# Substitutions at the interface of a minibinder and a CinA domain

The surface covered by the binder comprised one face of a helix and a neighbouring loop and strand on a CinA C-terminal domain-containing protein from Glomeromycetes. The binder, a helical miniprotein of 68 residues, met it mainly through its second and third helices. All complexes described here were modelled, and the binding outcomes were predicted from them rather than measured.

Target sequence: MGTINLANNLFQKLLQLNYLITTIESCTGGLIANLITDISGSSQVFWGGRVVYDNKAKIALGVDPSIIESYGVVSYETARSMAENGLLELQRSYMNNNNDKHFICVATTGLAERSHENNGNKEGGVCWIGVASSNKDTILVEKIDASALLSRKETKLEFAKRAIELVEKHL

Starting binder sequence: MPETDEERFERALAELRARFGPGPEPTDDPEFRRMFREAVYYYGRAQGAETNEDFEAAYRRFLEELRR

This is the structural model for those sequences.
């Protein structure tokens, strides 16, 4: 599926369902936000986002340091926490009355480094994606293992595409 | 010393009740929803949930227990 078709489909659903989206990106480096903003009219649905690359940037977002210490920065729990905190930030900006908008956050944390193929090592080419929505009581989290054949740039793009797909699943 | 998942669930539920009262009162308050999601998560973890489907099943079970 082409990236422009994927992003356009997401845009149309967010618009139809009256959603604002925020992105909290580590390993994807801003690619999710870039794919969304490539769509004409995306300002109607894209609130903004953060690139929180260093661990301290994640903590400043609101990720409890004990989560990173206990589970690692590339983990289910860290991705979940990043998504929850990004959602909270977006919601706070709209807390002045009841409205019929919904809010969703997608977060990525992972290693875009090329996987070393010796003995099936999976440390590189892995990303955890979390998606939190204002009208859902559970957070979706998925682990993505990218093909070892992908370059670093291709790996980041694969993670961004999979993040967009997970958002659509949680609408 | 790290908490167990059950201990984290009990703490999350206690914090929710301290902030919003003992019932599962619906509210659009973002803090309520955040704290509720945390409680559901650790409930599921204590039940051995690993997949999104596991957590959804745990969520439904948690809701049934709150109605009692």
């Amino acid at each position: 599926m082409g990236t422009i078709n994927l992003a356009n489909n997401l845009f149309q659903k967010l618009l139809q369902l009256n959603y604002l989206i925020t992105t909290i990106e580590s390993c994807t480096g801003g690619l999710i936000a870039n794919l969304i903003t490539d769509i004409s009219g995306s300002s109607q649905v894209f609130w903004g986002g953060r690139v929180v690359y260093d661990n301290k940037a994640k903590i400043a977002l609101g990720v409890d340091p004990s989560i990173i210490e206990s589970y690692g920065v590339v983990s289910y729990e860290t991705a979940r926490s990043m998504a929850e905190n990004g959602l909270l930030e977006l919601q706070r900006s709209y807390m002045n009355n009841n409205n019929d908008k919904h809010f969703i956050c997608v977060a990525t944390t992972g290693l875009a480094e090329r996987s070393h193929e010796n003995n099936g090592n999976k440390e590189g080419g892995v990303c955890w994606i979390g998606v939190a929505s204002s009208n859902k009581d559970t957070i979706l989290v998925e682990k993505i293992d990218a093909s070892a054949l992908l370059s670093r740039k291709e790996t980041k793009l694969e993670f961004a595409k999979r993040a967009i797909e997970l958002v659509e699943k949680h609408l | 010393m790290p908490e167990t998942d059950e201990e984290r669930f009990e703490r999350a539920l206690a914090e929710l009740r301290a902030r919003f009262g003992p019932g599962p009162e619906p509210t659009d308050d973002p803090e309520f929803r955040r704290m509720f999601r945390e409680a559901v998560y650790y409930y599921g973890r204590a039940q051995g949930a690993e997949t999104n489907e596991d957590f959804e099943a745990a969520y439904r079970r948690f809701l049934e227990e709150l109605r009692r």

## Binder helix 2 across the target's helix and loop

The first mutant carried R33F, replacing a helix 2 arginine that formed a salt bridge with target D137. It was predicted to bind less tightly than the starting design. The phenylalanine found no lasting partner, binder R8 lost its hydrogen bond to target Y71, and binder R37 lost contact with target S133 and I139. Removing the charge probably loosened the hold on the loop.

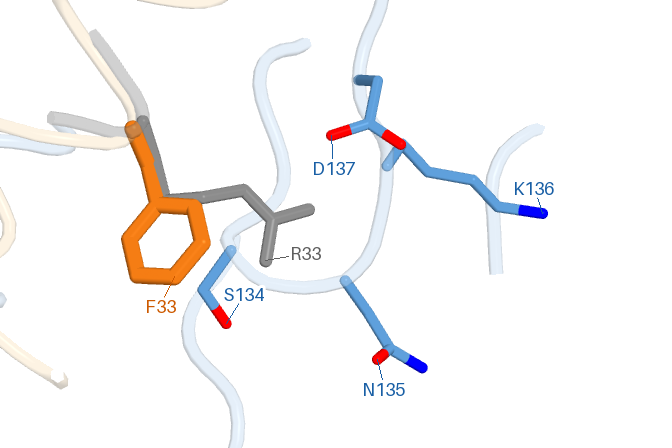
R33F beside target S134, N135, K136 and D137, with the old side chain in gray, the new one in orange and target residues in blue. Only one of the repeated predictions is pictured each time, with dashes for its possible hydrogen bonds; the text goes by what most predictions agree on, which may be fewer bonds.

Y41Q replaced a helix 2 tyrosine that lay against target Y76 and R80. This mutant was a far worse binder than the starting design in the predictions. It could not be placed reliably on the target, possibly because a flexible amide offered less packing surface than the ring.

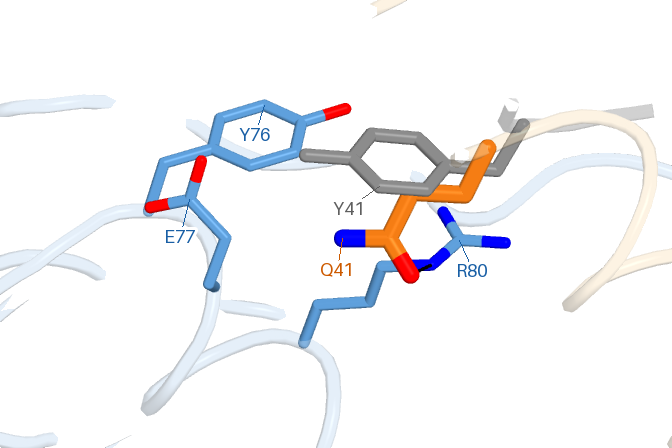
Y41Q with target Y76, E77 and R80.

R45T removed a helix 2 salt bridge to target E77, while the accompanying E56D shortened a helix 3 residue that grazed target T138. The computed result was a loss relative to the starting design. T45 made no stable contact and D56 remained marginal. The missing salt bridge was the likelier cause, although the substitutions were not separated.

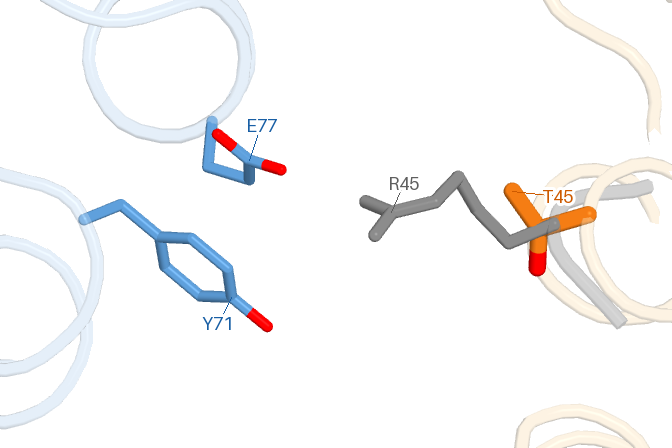
R45T with target Y71 and E77.

Y41N exchanged the ring resting on target Y76 and R80 for a short amide. It hurt predicted binding. N41 hydrogen-bonded to Y76 and still lay against R80, and binder D5 gained a hydrogen bond to target Y71. These contacts may explain why asparagine cost less than glutamine, though neither amide matched the ring.

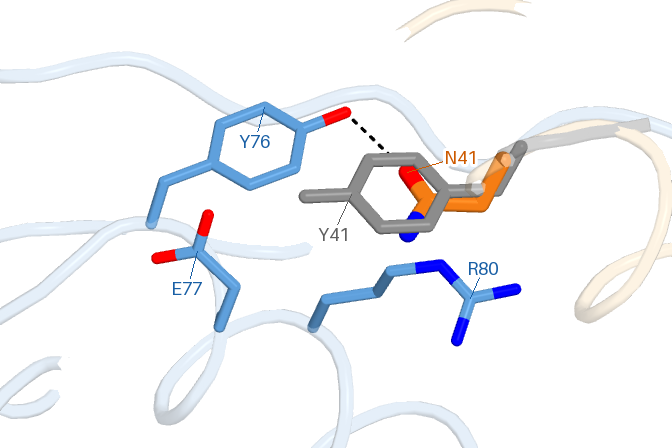
Y41N with target Y76, E77 and R80.

R37Q altered a helix 2 arginine that formed a salt bridge with target E84, hydrogen-bonded to the backbone of S133 and K136, and rested against D137 and I139. Its own backbone hydrogen-bonded to target R80. The mutant was expected to bind far less tightly than the starting design. No dependable binding arrangement emerged, presumably because glutamine lacked the reach and charge to link the target's helix and loop.

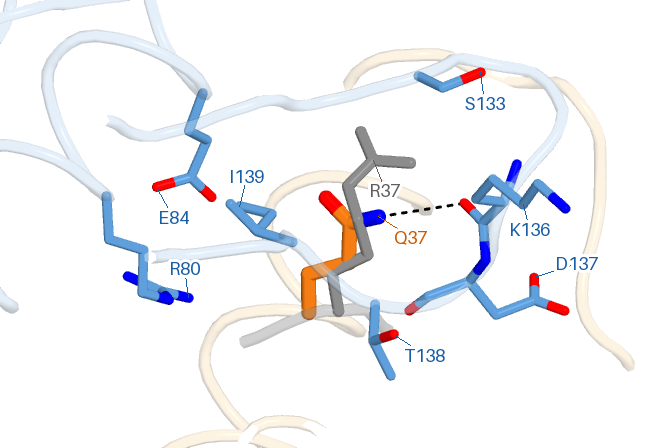
R37Q among target R80, E84, S133, K136, D137 and I139.

R34K changed a helix 2 arginine that leaned on target E84. As modelled, this mutant was about as good a binder as the starting design, which was retained. K34 touched both E84 and L88 of the target, and binder R33 gained a hydrogen bond to the backbone of target S134. Either long, positive side chain apparently served here.

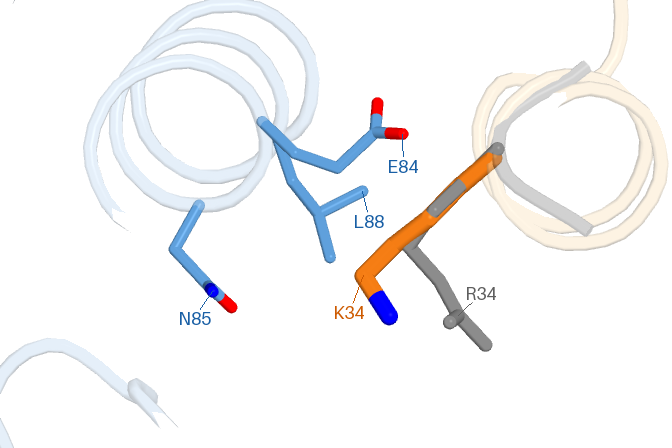
R34K with target E84, N85 and L88.

## Binder helices 2 and 3 around target D137 and E77

Y41K and Y59R together replaced two tyrosines. The first contacted target Y76 and R80, while the second, on helix 3, lay against target D137 and T138 and hydrogen-bonded to D137. The predicted result was a large loss relative to the starting design, with no well-defined complex. Lysine may have been repelled by R80, but the contribution of each substitution could not be determined.

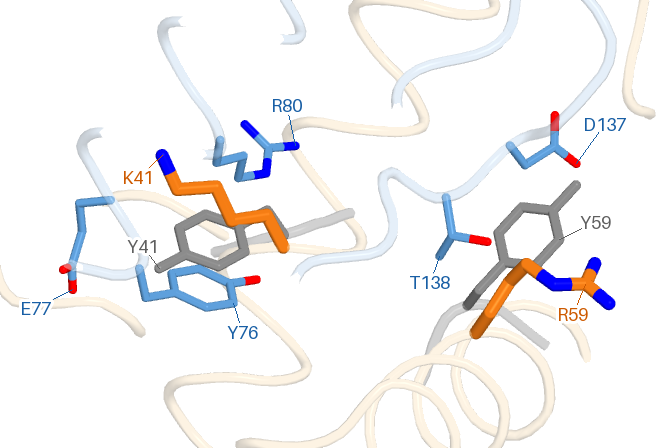
Y41K and Y59R with target Y76, E77, R80, D137 and T138.

E31D shortened a helix 2 glutamate paired with target R92, and Y59G, made alongside it, removed the side chain contacting target D137 and T138. The pair helped predicted binding, and this mutant became the best design so far. Neither new residue held a steady contact in this model. Binder F55 also eased away from target Y76, while binder R33 gained a hydrogen bond to the backbone of target S134. That bond had appeared with R34K without benefit, so the contacts did not explain the gain, and neither substitution could be credited alone.

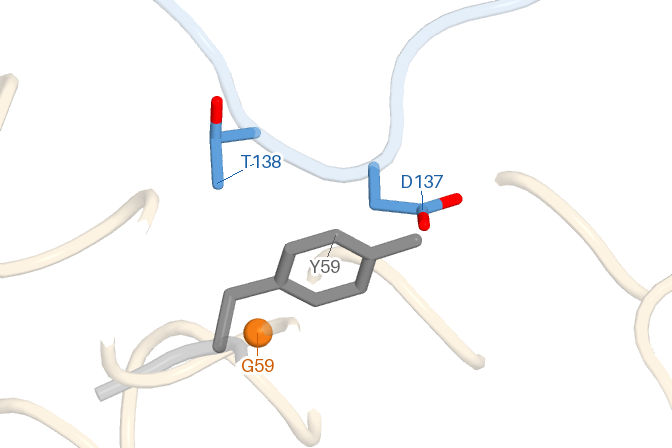
Y59G with target D137 and T138.

With E31D and Y59G carried forward, R45H and F55R changed the arginine paired with target E77 and a helix 3 phenylalanine that now only brushed target Y76 and T138. The mutant was expected to bind far less tightly than the best design so far. Its position on the target was uncertain. Loss of the salt bridge may have contributed, as may the new charge at position 55.

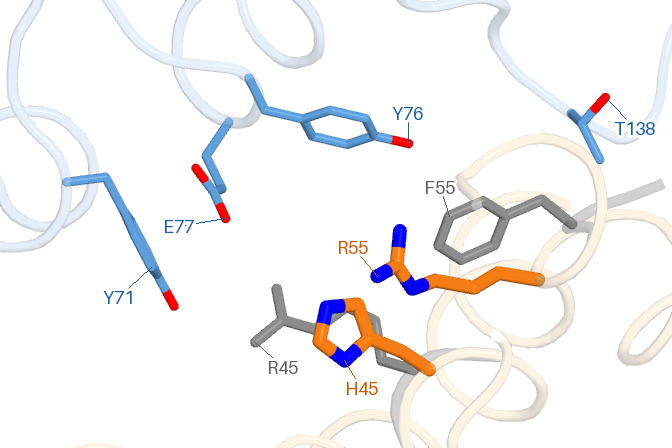
R45H and F55R, overlaid on the earlier design's pose, with target Y71, Y76, E77 and T138.

F36L and R45P replaced two helix 2 residues, one resting on target D137 and the other paired with target E77. This mutant was computed to be a far worse binder than the best design so far and yielded no reliable complex. Proline could not form the salt bridge and may have distorted the helix, although an effect of the leucine was not excluded.

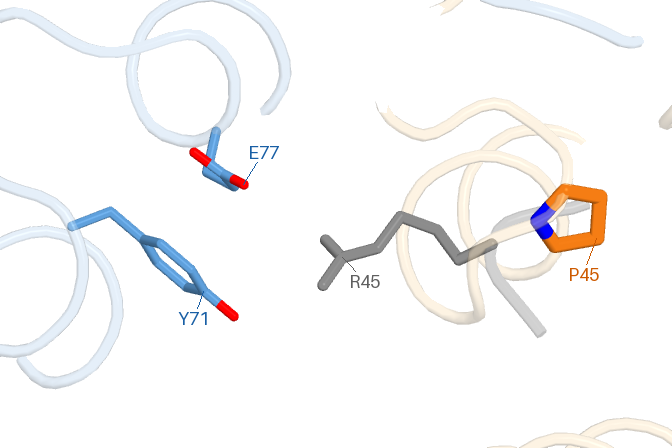
R45P, overlaid on the earlier design's pose, with target Y71 and E77.

F36R changed only the phenylalanine lying against target D137. The predicted result was a gain over the best design so far, and F36R was carried forward with E31D and Y59G. R36 formed a salt bridge with D137, joining binder R33 at that residue. A positive side chain probably suited the carboxylate better than a nonpolar ring had.

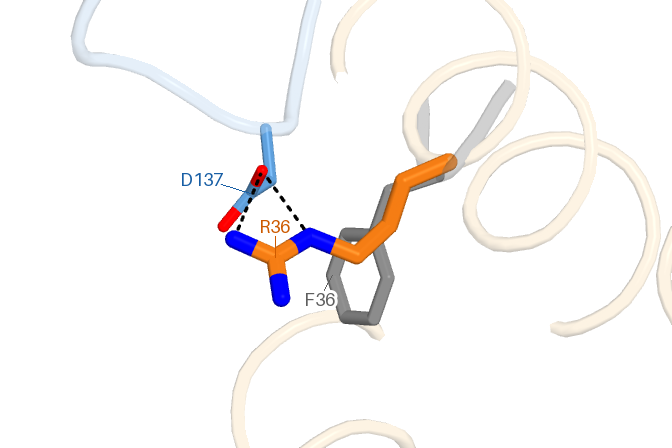
F36R with target D137.

## The junction of the target's helix and loop

R37M and E53W were combined, replacing the arginine that linked target E84 to the backbone of S133 and K136, and a helix 3 glutamate paired with target K169. They severely hurt predicted binding. M37 kept the main-chain hydrogen bond to target R80 and the packing against D137 and I139, but none of the side chain's polar bonds. W53 found no steady partner. Binder E38 lay close to the similarly charged target E84, and binder R33 lost contact with target N135, although binder P30 gained contact with target R92. The lost polar interactions probably mattered, in unknown shares between the two sites.

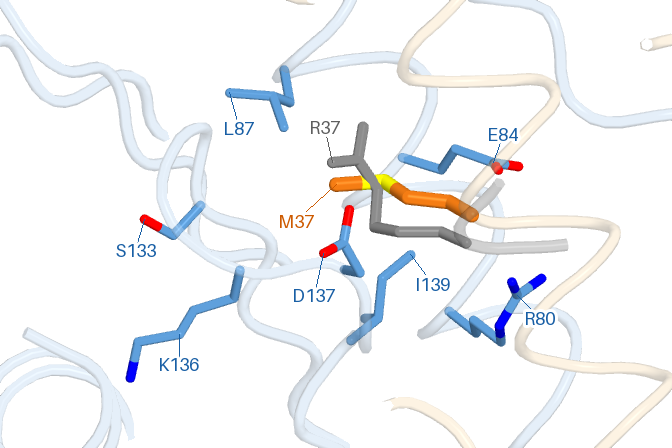
R37M among target R80, E84, L87, S133, K136, D137 and I139.

R37E reversed the charge of the same arginine between target E84 and the loop. The mutant was predicted to bind far less tightly than the best design so far and could not be positioned with confidence. Glutamate could not donate the arginine's side-chain hydrogen bonds and was probably repelled by target E84 and D137.

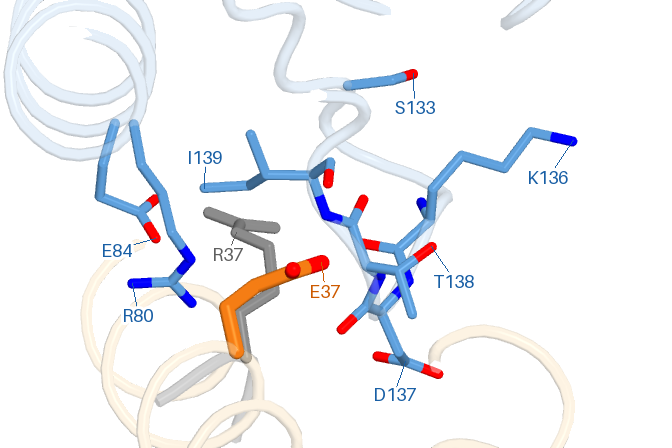
R37E, overlaid on the earlier design's pose, among target R80, E84, S133, K136, D137 and I139.

P30R changed a helix 2 proline resting on target Q91. In the same mutant, R33E replaced the arginine that paired with target D137 and hydrogen-bonded to the backbone of S134 and N135. In the predictions, this was a far worse binder than the best design so far. R30 still touched Q91, while E33 left the loop and hydrogen-bonded to Q91 instead. Salt bridges present in the parent design, from binder D31 to target R92 and binder E38 to target R80, disappeared, as did the bond from binder R37 to target K136. Charge reversal near D137 was a plausible cause, consistent with R33F, but was not isolated.

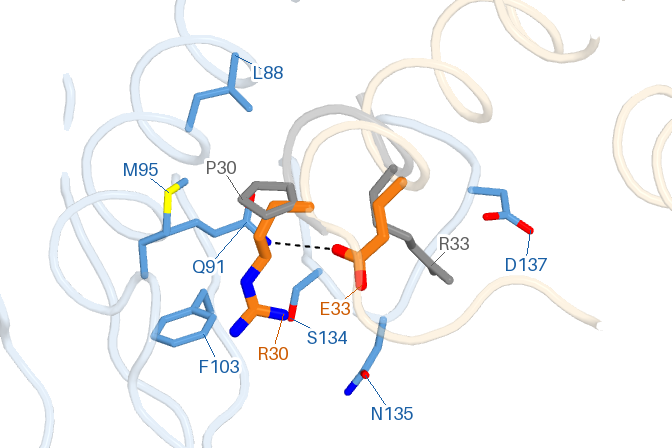
P30R and R33E with target Q91, M95, S134, N135 and D137.

## Binder helix 3 and the neighbouring surface

P30A, at the contact with target Q91, was combined with N52D, at a helix 3 asparagine that lay against target L140 and hydrogen-bonded to the backbone of V141. The computed result was a large loss relative to the best design so far. Both positions kept their contacts, but D52 brought a negative charge close to target E142. Repulsion was a likely explanation, although removing the proline may also have mattered.

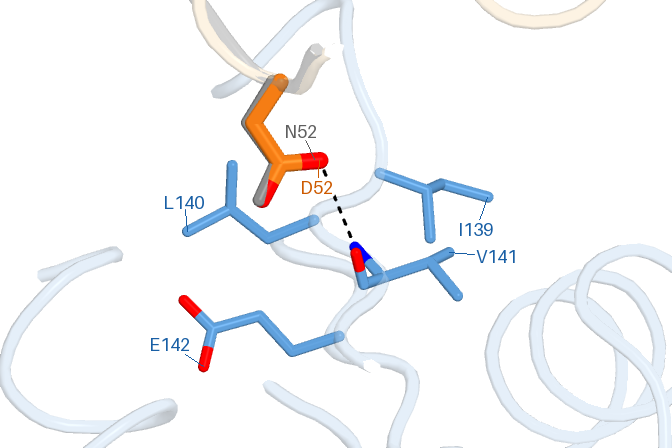
N52D with target I139, L140, V141 and E142.

F55L reduced the side chain that lightly touched target Y76 and T138. It hurt predicted binding compared with the best design so far. Leucine grazed the same two residues, so the contacts offered no explanation.

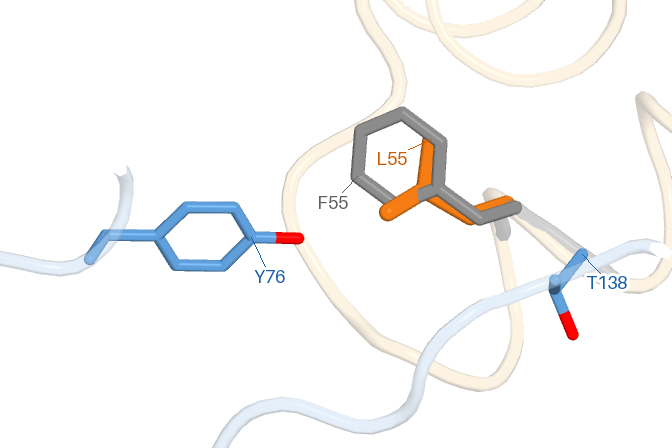
F55L with target Y76 and T138.

R37M and F55L together changed the arginine spanning target E84 and the loop, and the phenylalanine near target Y76 and T138. The mutant was expected to bind far less tightly than the best design so far. M37 kept only its main-chain bond to target R80 and its contact with I139, while L55 remained peripheral. Binder E38 pressed against the like-charged target E84, binder R33 lost target N135, and binder L63 gained contact with target D137. Because F55L alone had cost less, the additional loss probably came from R37M.

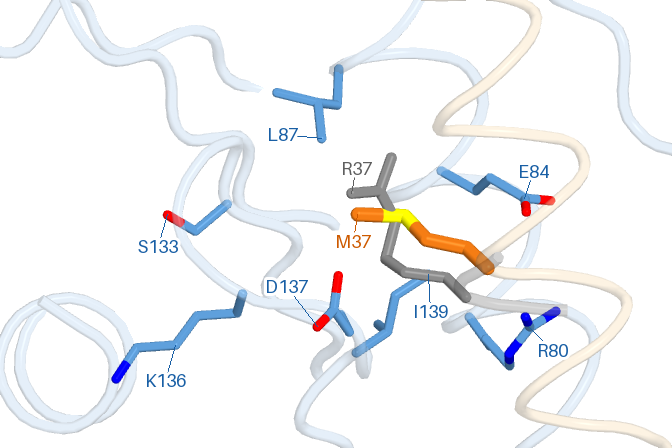
R37M with target R80, E84, L87, S133, K136, D137 and I139.

## The interface as a whole

The best design overall carried E31D, F36R and Y59G. It was predicted to bind far better than the starting design, and its interface was modelled with confidence.

Final binder sequence: MPETDEERFERALAELRARFGPGPEPTDDPDFRRMRREAVYYYGRAQGAETNEDFEAAGRRFLEELRR

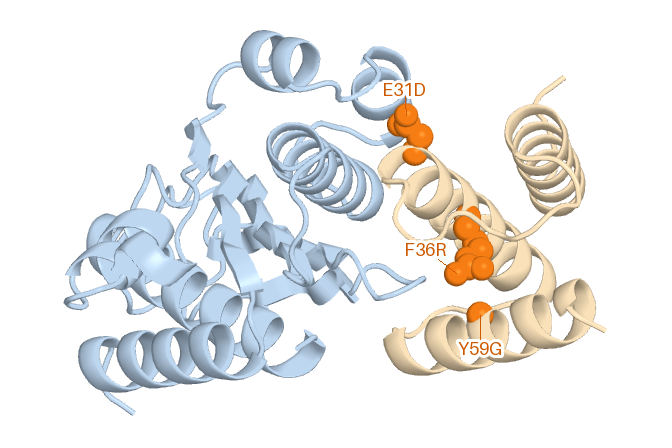
The final complex, with the target in pale blue, the binder in pale orange and the side chains that differ from the start as orange spheres.

The predictions favoured a binder that presented arginines to the target's acidic residues and exposed backbone. Binder R37 was central, linking target E84 to the loop, and every mutant that replaced it fared much worse. Binder R33 and R36 both paired with target D137, and arginine outperformed phenylalanine at each position. Along the target helix, the models preferred tyrosine at binder position 41, against Y76 and R80, and accepted either arginine or lysine at position 34.

On helix 3, they favoured phenylalanine at position 55 and, on the weaker evidence of paired substitutions, a neutral asparagine at 52 and a glutamate at 53 facing target K169. Aspartate at 31 and glycine at 59 were favoured as a pair. Binder R45 also appeared worth keeping, although its salt bridge to target E77 was not among the final contacts. The changes to avoid, by these predictions, were negative charges near target E84, D137 or E142, replacement of the ring at binder position 41, and nonpolar side chains in place of the arginines that held the loop.